# Editing a minibinder against a Streptosporangium carrier domain

The target is a carrier domain-containing protein from Streptosporangium, possibly represented here by a single domain.

Target sequence: MTEPLAIGIAGMISTACEGRLTPEEILGSDISLSALGVTSLAVLRLIDAVEERFDVLLDLGGSAAYLDSFPLLVGHVDATLASRVVVVEIARSR

Starting binder, 86 residues: NSISAEEIKERVKKAKSLKDFQEIFMLVFRKFEELKDKVKSDPEARMQLEILKGAAQRAVEKAQGYSPRLTGKLERLLSLIEKALN

A model of the two together, with the target as the first chain:
Amino acid sequence: MTEPLAIGIAGMISTACEGRLTPEEILGSDISLSALGVTSLAVLRLIDAVEERFDVLLDLGGSAAYLDSFPLLVGHVDATLASRVVVVEIARSR
Amino acid sequence: NSISAEEIKERVKKAKSLKDFQEIFMLVFRKFEELKDKVKSDPEARMQLEILKGAAQRAVEKAQGYSPRLTGKLERLLSLIEKALN
């Protein structure tokens, strides 16, 4: 889960912000999403979009720092996808 | 300054729209983030989290008329709050 995942998530952030930030601005930025102007409502839209697109549940119980950092969000989604694959294999083994 | 759990409870009582419950979800989420690591050492934080639990319970009940997806997210938060209080 590499550059295609990052590009996809940048697009989802752009859509959650109603296009106010382009995917290119997000991909090229070193500052936090809140510093870029991502609102609380946009964060909720982002959570919805990520969970629906990737069929995962984001961690709402641990640190929320990843919701404010593009590279941390990409890493969190990547790790969550890896965990989902392992769970499916275990379920099939009975 | 952050909103109190008591004010979140009042917002749940007054909520009448999908937008109200979307805002409530984020308020509960951020308040839980603020409180969760203080519960074991700060009685005031524990009391605030108990109030937040009640607000989340009410929000789950009321949000059912607006959005199954948002209700599901509120239920996830409620479960996490309950776990933190145990």

The target's site includes a hydrophobic helical surface (Leu41, Val43, Leu44, Ile47) beside Ser40, an acidic patch (Asp48, Glu51, Glu52), and a loop running from Leu57 to Ser63, followed by helical Ala64 and Leu67. The binder faces it with helices 2 and 4.

All structures and outcomes here are computed predictions, untested by experiment. Each design is built on and compared with the baseline, the best design so far.

## Design 1: M26L

Binder Met26, on helix 2, rests against target Ser40, Val43 and Leu44. M26L is predicted to be strongly affinity-reducing and is dropped. No reliable bound arrangement emerges. Branched leucine may fit this surface less well than the longer, flexible methionine.

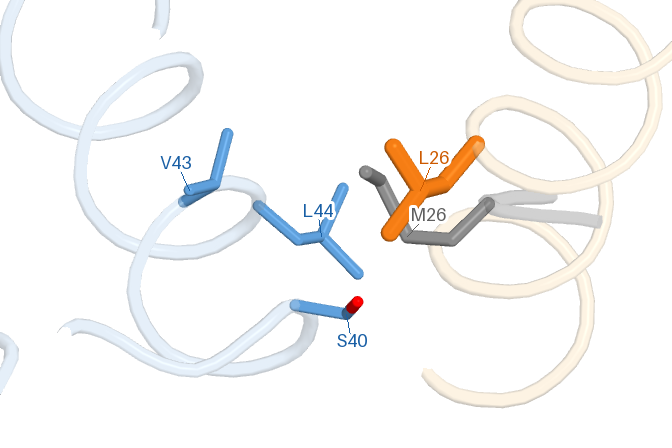
M26L beside target Ser40, Val43 and Leu44, with the old side chain gray, the new one orange and target residues blue. Dashes in these pictures mark polar contacts in a single prediction; some don't hold up in repeat predictions, and the text doesn't count them.

## Design 2: F32T and E33D

Binder Phe32 grazes target Leu60 and Gly61, while Glu33 lies against target Ala64. The variant is predicted to bind far less tightly than the baseline, which stays. Its placement is uncertain. Shorter side chains may fail to reach the target, but neither edit is tested alone.

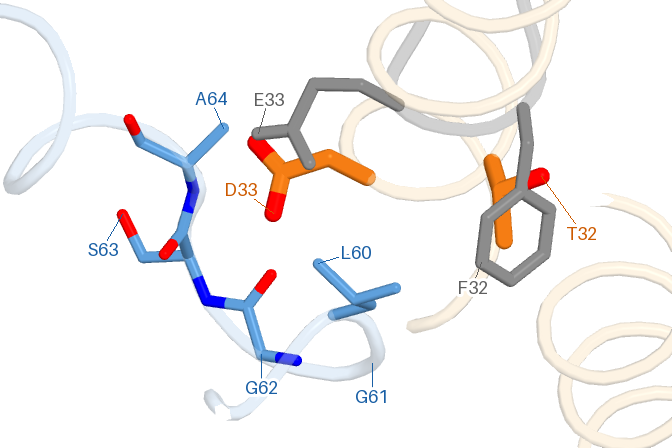
F32T and E33D near target Leu60 through Ala64.

## Design 3: R30H and K36S

Binder Arg30 lightly contacts target Ser40 and Val43, and Lys36 hydrogen-bonds to the target backbone at Gly61 and Gly62. In the predictions, the pair appears to compromise binding severely and is discarded. His30 forms a hydrogen bond to target Ser40, while Ser36 holds no lasting contact. Losing the link to the loop may outweigh the new bond, although the two effects cannot be separated.

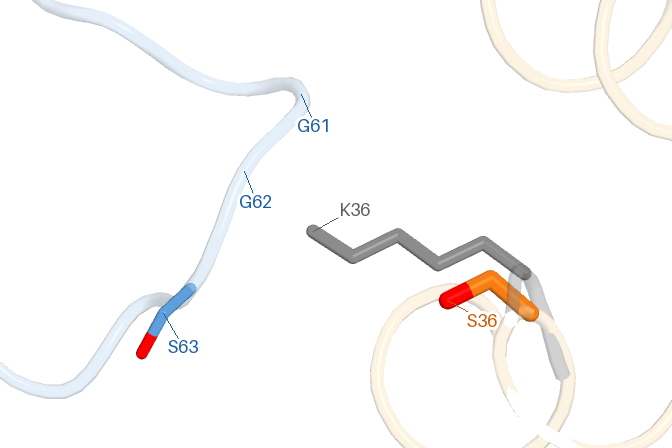
K36S near target Gly61, Gly62 and Ser63.

## Design 4: M26Y and F29M

Binder Met26 covers target Ser40, Val43 and Leu44, and Phe29 nestles against target Leu60, Ala64 and Leu67. Grafting both edits onto the baseline greatly loosens its predicted grip, so neither is kept. The complex cannot be modelled with confidence. Redistributing aromatic bulk may spoil the hydrophobic fit.

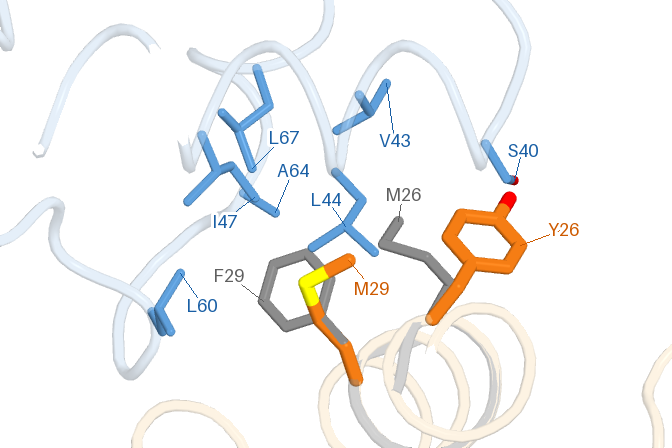
M26Y and F29M, overlaid on the baseline pose, near target Val43, Leu44, Leu60 and Leu67.

## Design 5: Q22F and M26Y

Binder Gln22 lies on target Leu41 and Leu44, sharing the latter with binder Met26. These edits sharply weaken predicted binding and are dropped. No dependable pose results. Both variants containing Tyr26 fare poorly, which suggests crowding there, but each carries another edit.

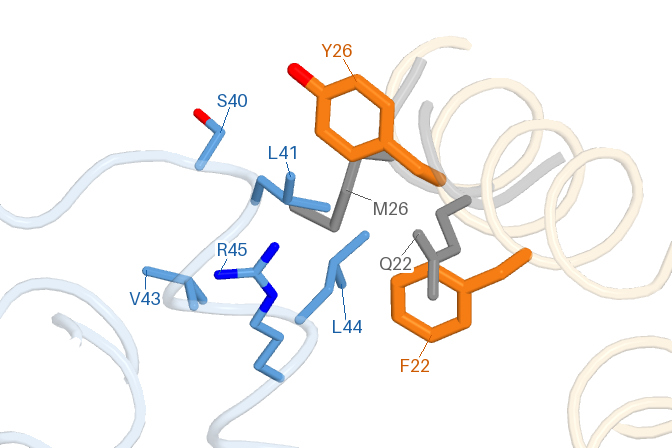
Q22F and M26Y near target Ser40, Leu41, Val43 and Leu44.

## Design 6: K19L

Binder Lys19, on helix 2, has no stable target contact. K19L is predicted to be affinity-enhancing and enters the baseline. Leu19 brushes target Leu41, plausibly extending the edge of the hydrophobic interface.

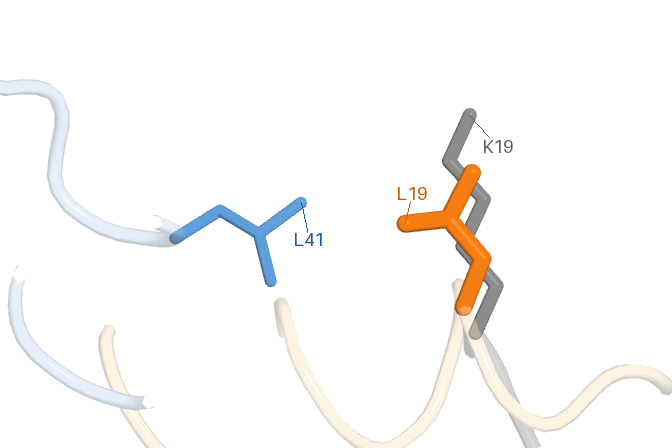
K19L beside target Leu41.

## Design 7: M26H and K36F

Binder Met26 meets target Ser40, Val43 and Leu44, while Lys36 bonds to the backbone of target Gly61 and Gly62. The variant is expected to bind much less tightly than the baseline and is set aside. Its binding mode is unresolved. Histidine brings polarity to a largely nonpolar patch, and phenylalanine's side chain cannot donate hydrogen bonds; either could contribute.

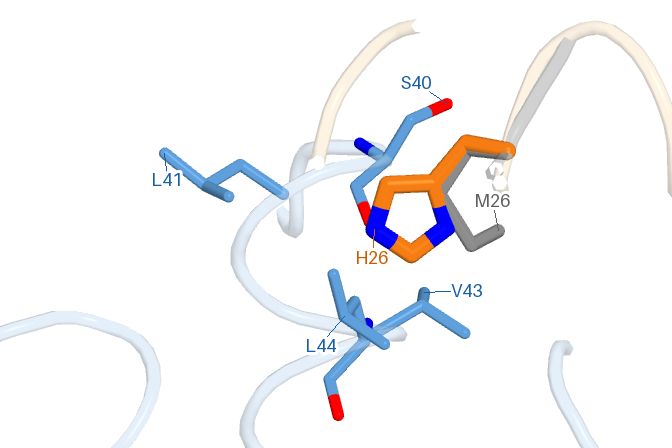
M26H, overlaid on the baseline pose, near target Ser40, Val43 and Leu44.

## Design 8: E33Q and G72K

Binder Glu33 sits against target Ala64, whereas Gly72, on helix 4, makes no persistent contact. As modelled, the pair appears to boost binding greatly, and both edits join the baseline.

Gln33 still touches Ala64 and hydrogen-bonds to the target backbone at Leu60, Gly62 and Ala64. Lys72 finds no steady partner. Elsewhere, binder Arg30 gains a hydrogen bond to target Ser40, binder Phe32 settles onto target Gly61, and binder Lys36 loses its bonds to the loop. Unlike a carboxylate, an amide can donate hydrogen bonds to backbone carbonyls. This offers a plausible explanation, although a contribution from G72K cannot be excluded.

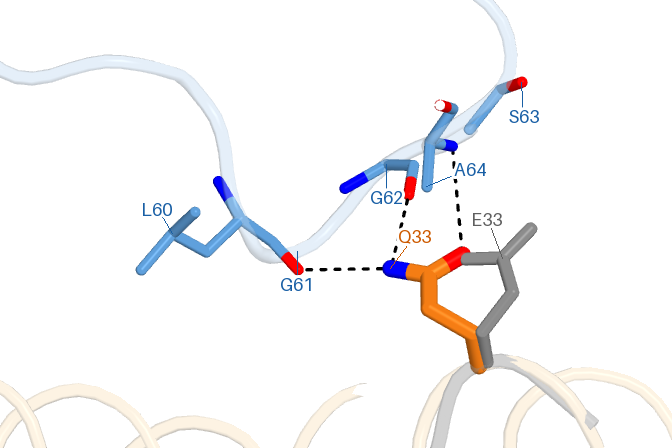
E33Q beside target Leu60, Gly62 and Ala64.

## Design 9: K73T

Binder Lys73, on helix 4, leans on target Leu44 and forms a salt bridge with Asp48. Introducing K73T greatly loosens the predicted grip, so lysine stays. Thr73 only skims target Asp48 and Leu60. Short, uncharged threonine probably replaces neither lysine's hydrocarbon stem nor its charged tip.

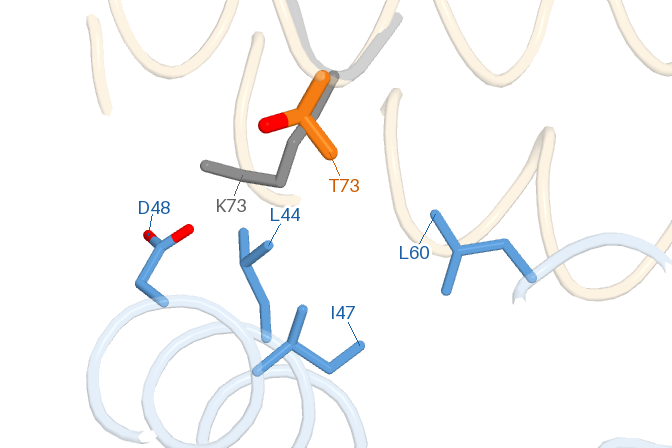
K73T near target Leu44, Asp48 and Leu60.

## Design 10: R76H

Binder Arg76 forms a salt bridge with target Glu51, rests on Leu57 and hydrogen-bonds to the Leu58 backbone. R76H weakens computed binding substantially and is rejected. His76 makes only marginal contact with target Leu60, likely lacking arginine's reach and dependable charge. A new salt bridge from binder Arg69 to target Asp48 apparently does not compensate.

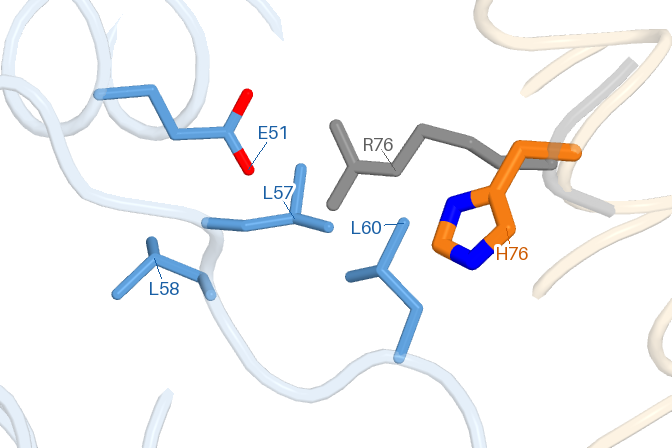
R76H near target Glu51, Leu57, Leu58 and Leu60.

## Design 11: K9E

Binder Lys9 lies on helix 1, away from the target. K9E is predicted to be roughly affinity-neutral and is not carried forward. Glu9 is also out of contact, which probably explains why the charge reversal is tolerated.

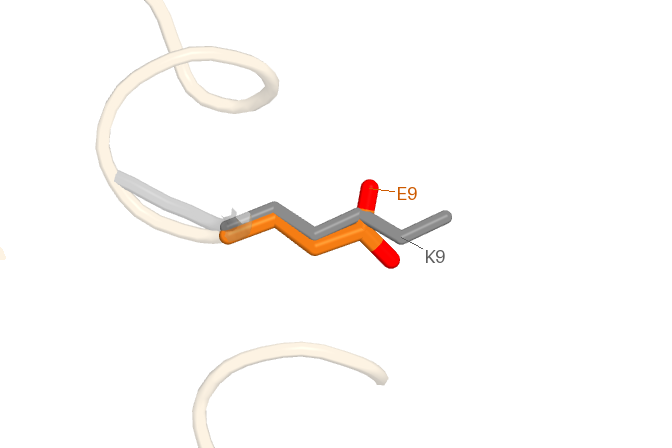
K9E, with no target residue near enough to draw.

## Design 12: Q22E and L74F

Binder Gln22 contacts target Leu41 and Leu44, while binder Leu74 has no regular target partner. The variant is predicted to bind about as tightly as the baseline, which is retained. Glu22 keeps Leu44 and trades the Leu41 contact for a salt bridge with target Arg45; Phe74 remains unengaged. The gain and loss may cancel.

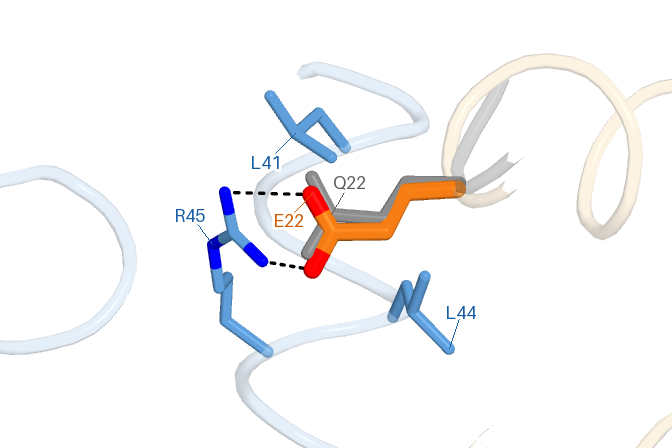
Q22E near target Leu41, Leu44 and Arg45.

## Design 13: F32Y

Binder Phe32 lies against target Gly61. In the predictions, F32Y appears about neutral and is not adopted. Tyr32 preserves that packing, and both it and binder Lys36 hydrogen-bond to the Gly61 backbone. The added bonds bring no clear benefit, perhaps because they merely replace bonds to water.

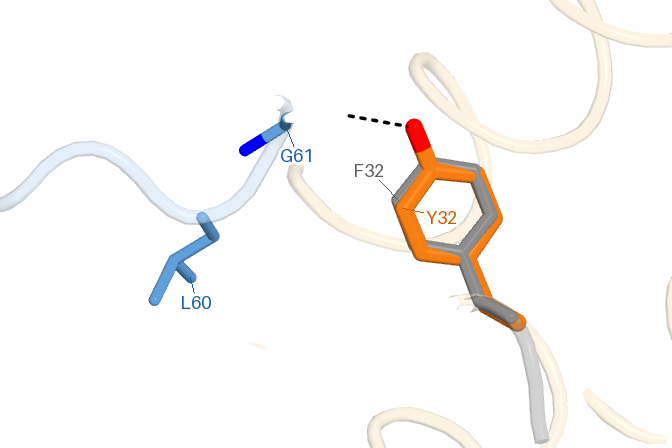
F32Y beside target Leu60 and Gly61.

## Design 14: K36V and L80Q

In the baseline, binder Lys36 only grazes target Gly61 through Ser63, while binder Leu80 presses on target Leu60 and Gly61. Grafting on these edits markedly loosens the modelled grip, and both are dropped. Val36 scarcely reaches Gly61, and Gln80 keeps Gly61 but loses Leu60. Lost leucine-to-leucine packing is a plausible cause, though K36V may also matter.

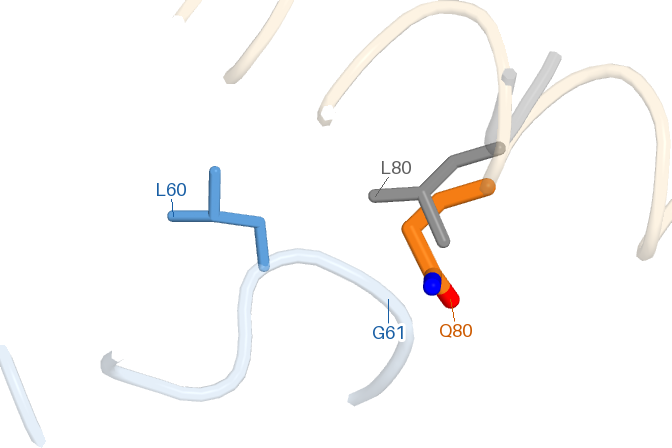
L80Q beside target Leu60 and Gly61.

## Design 15: Q33W and L80I

Binder Gln33 bonds to the target backbone at Leu60, Gly62 and Ala64, and binder Leu80 covers target Leu60 and Gly61. Together the edits greatly weaken predicted binding, so the baseline stands. No trustworthy pose is obtained. Bulky tryptophan probably cannot reproduce the amide's bonds, and isoleucine's different branching may disturb packing.

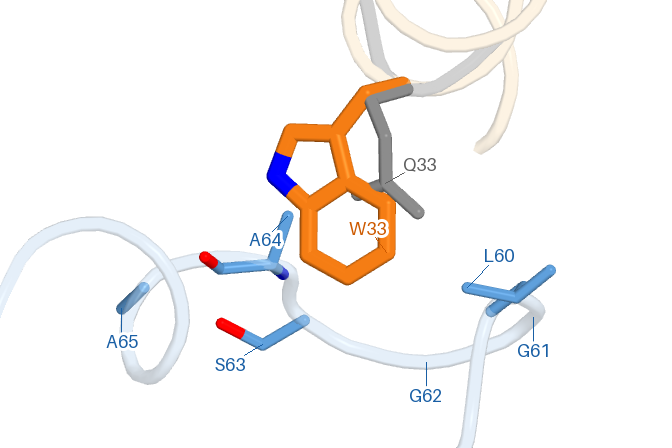
Q33W, overlaid on the baseline pose, near target Leu60 through Ala65.

## Design 16: L70E

Binder Leu70, on helix 4, makes only glancing contact with target Leu44. L70E is predicted to be strongly affinity-reducing and is discarded. Glu70 has no stable target contact. Binder Gln22 and Lys73 lose their packing against target Leu41 and Leu44, respectively, although binder Arg69 gains a salt bridge with target Asp48. A charge beside the hydrophobic patch may unsettle its neighbours.

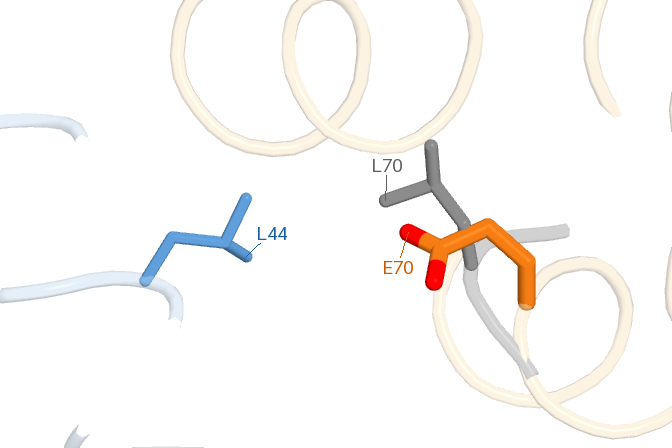
L70E near target Leu44.

## What the target favors

The best design is Design 8, which carries K19L, E33Q and G72K and is predicted to bind far better than the starting binder.

Final sequence: NSISAEEIKERVKKAKSLLDFQEIFMLVFRKFQELKDKVKSDPEARMQLEILKGAAQRAVEKAQGYSPRLTKKLERLLSLIEKALN

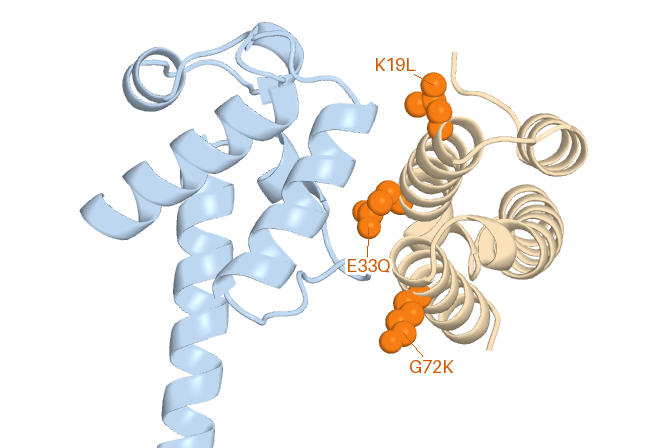
The final complex, with the target pale blue, the binder pale orange and the side chains from K19L, E33Q and G72K as orange spheres.

In this confidently modelled interface, the predictions favor a closely fitted hydrophobic centre. Binder Phe25 and Met26 cover target Leu44, binder Phe29 and Leu80 meet target Leu60, and binder Leu19 and Gln22 extend the patch to target Leu41.

Around that centre, they favor an amide at binder position 33 to bond with the target backbone, an aromatic ring at 32 over target Gly61, and long cationic side chains at 73 and 76 facing target Asp48 and Glu51. Binder Arg30 and Arg69 add polar links to target Ser40 and Glu52, though neither is edited alone.

The predictions argue against replacing binder Met26, putting shorter, less charged residues at 73 or 76, or making 70 acidic. Paired edits also suggest caution at 29, 33, 36 and 80. An extra hydrogen bond or salt bridge does not by itself ensure better predicted binding.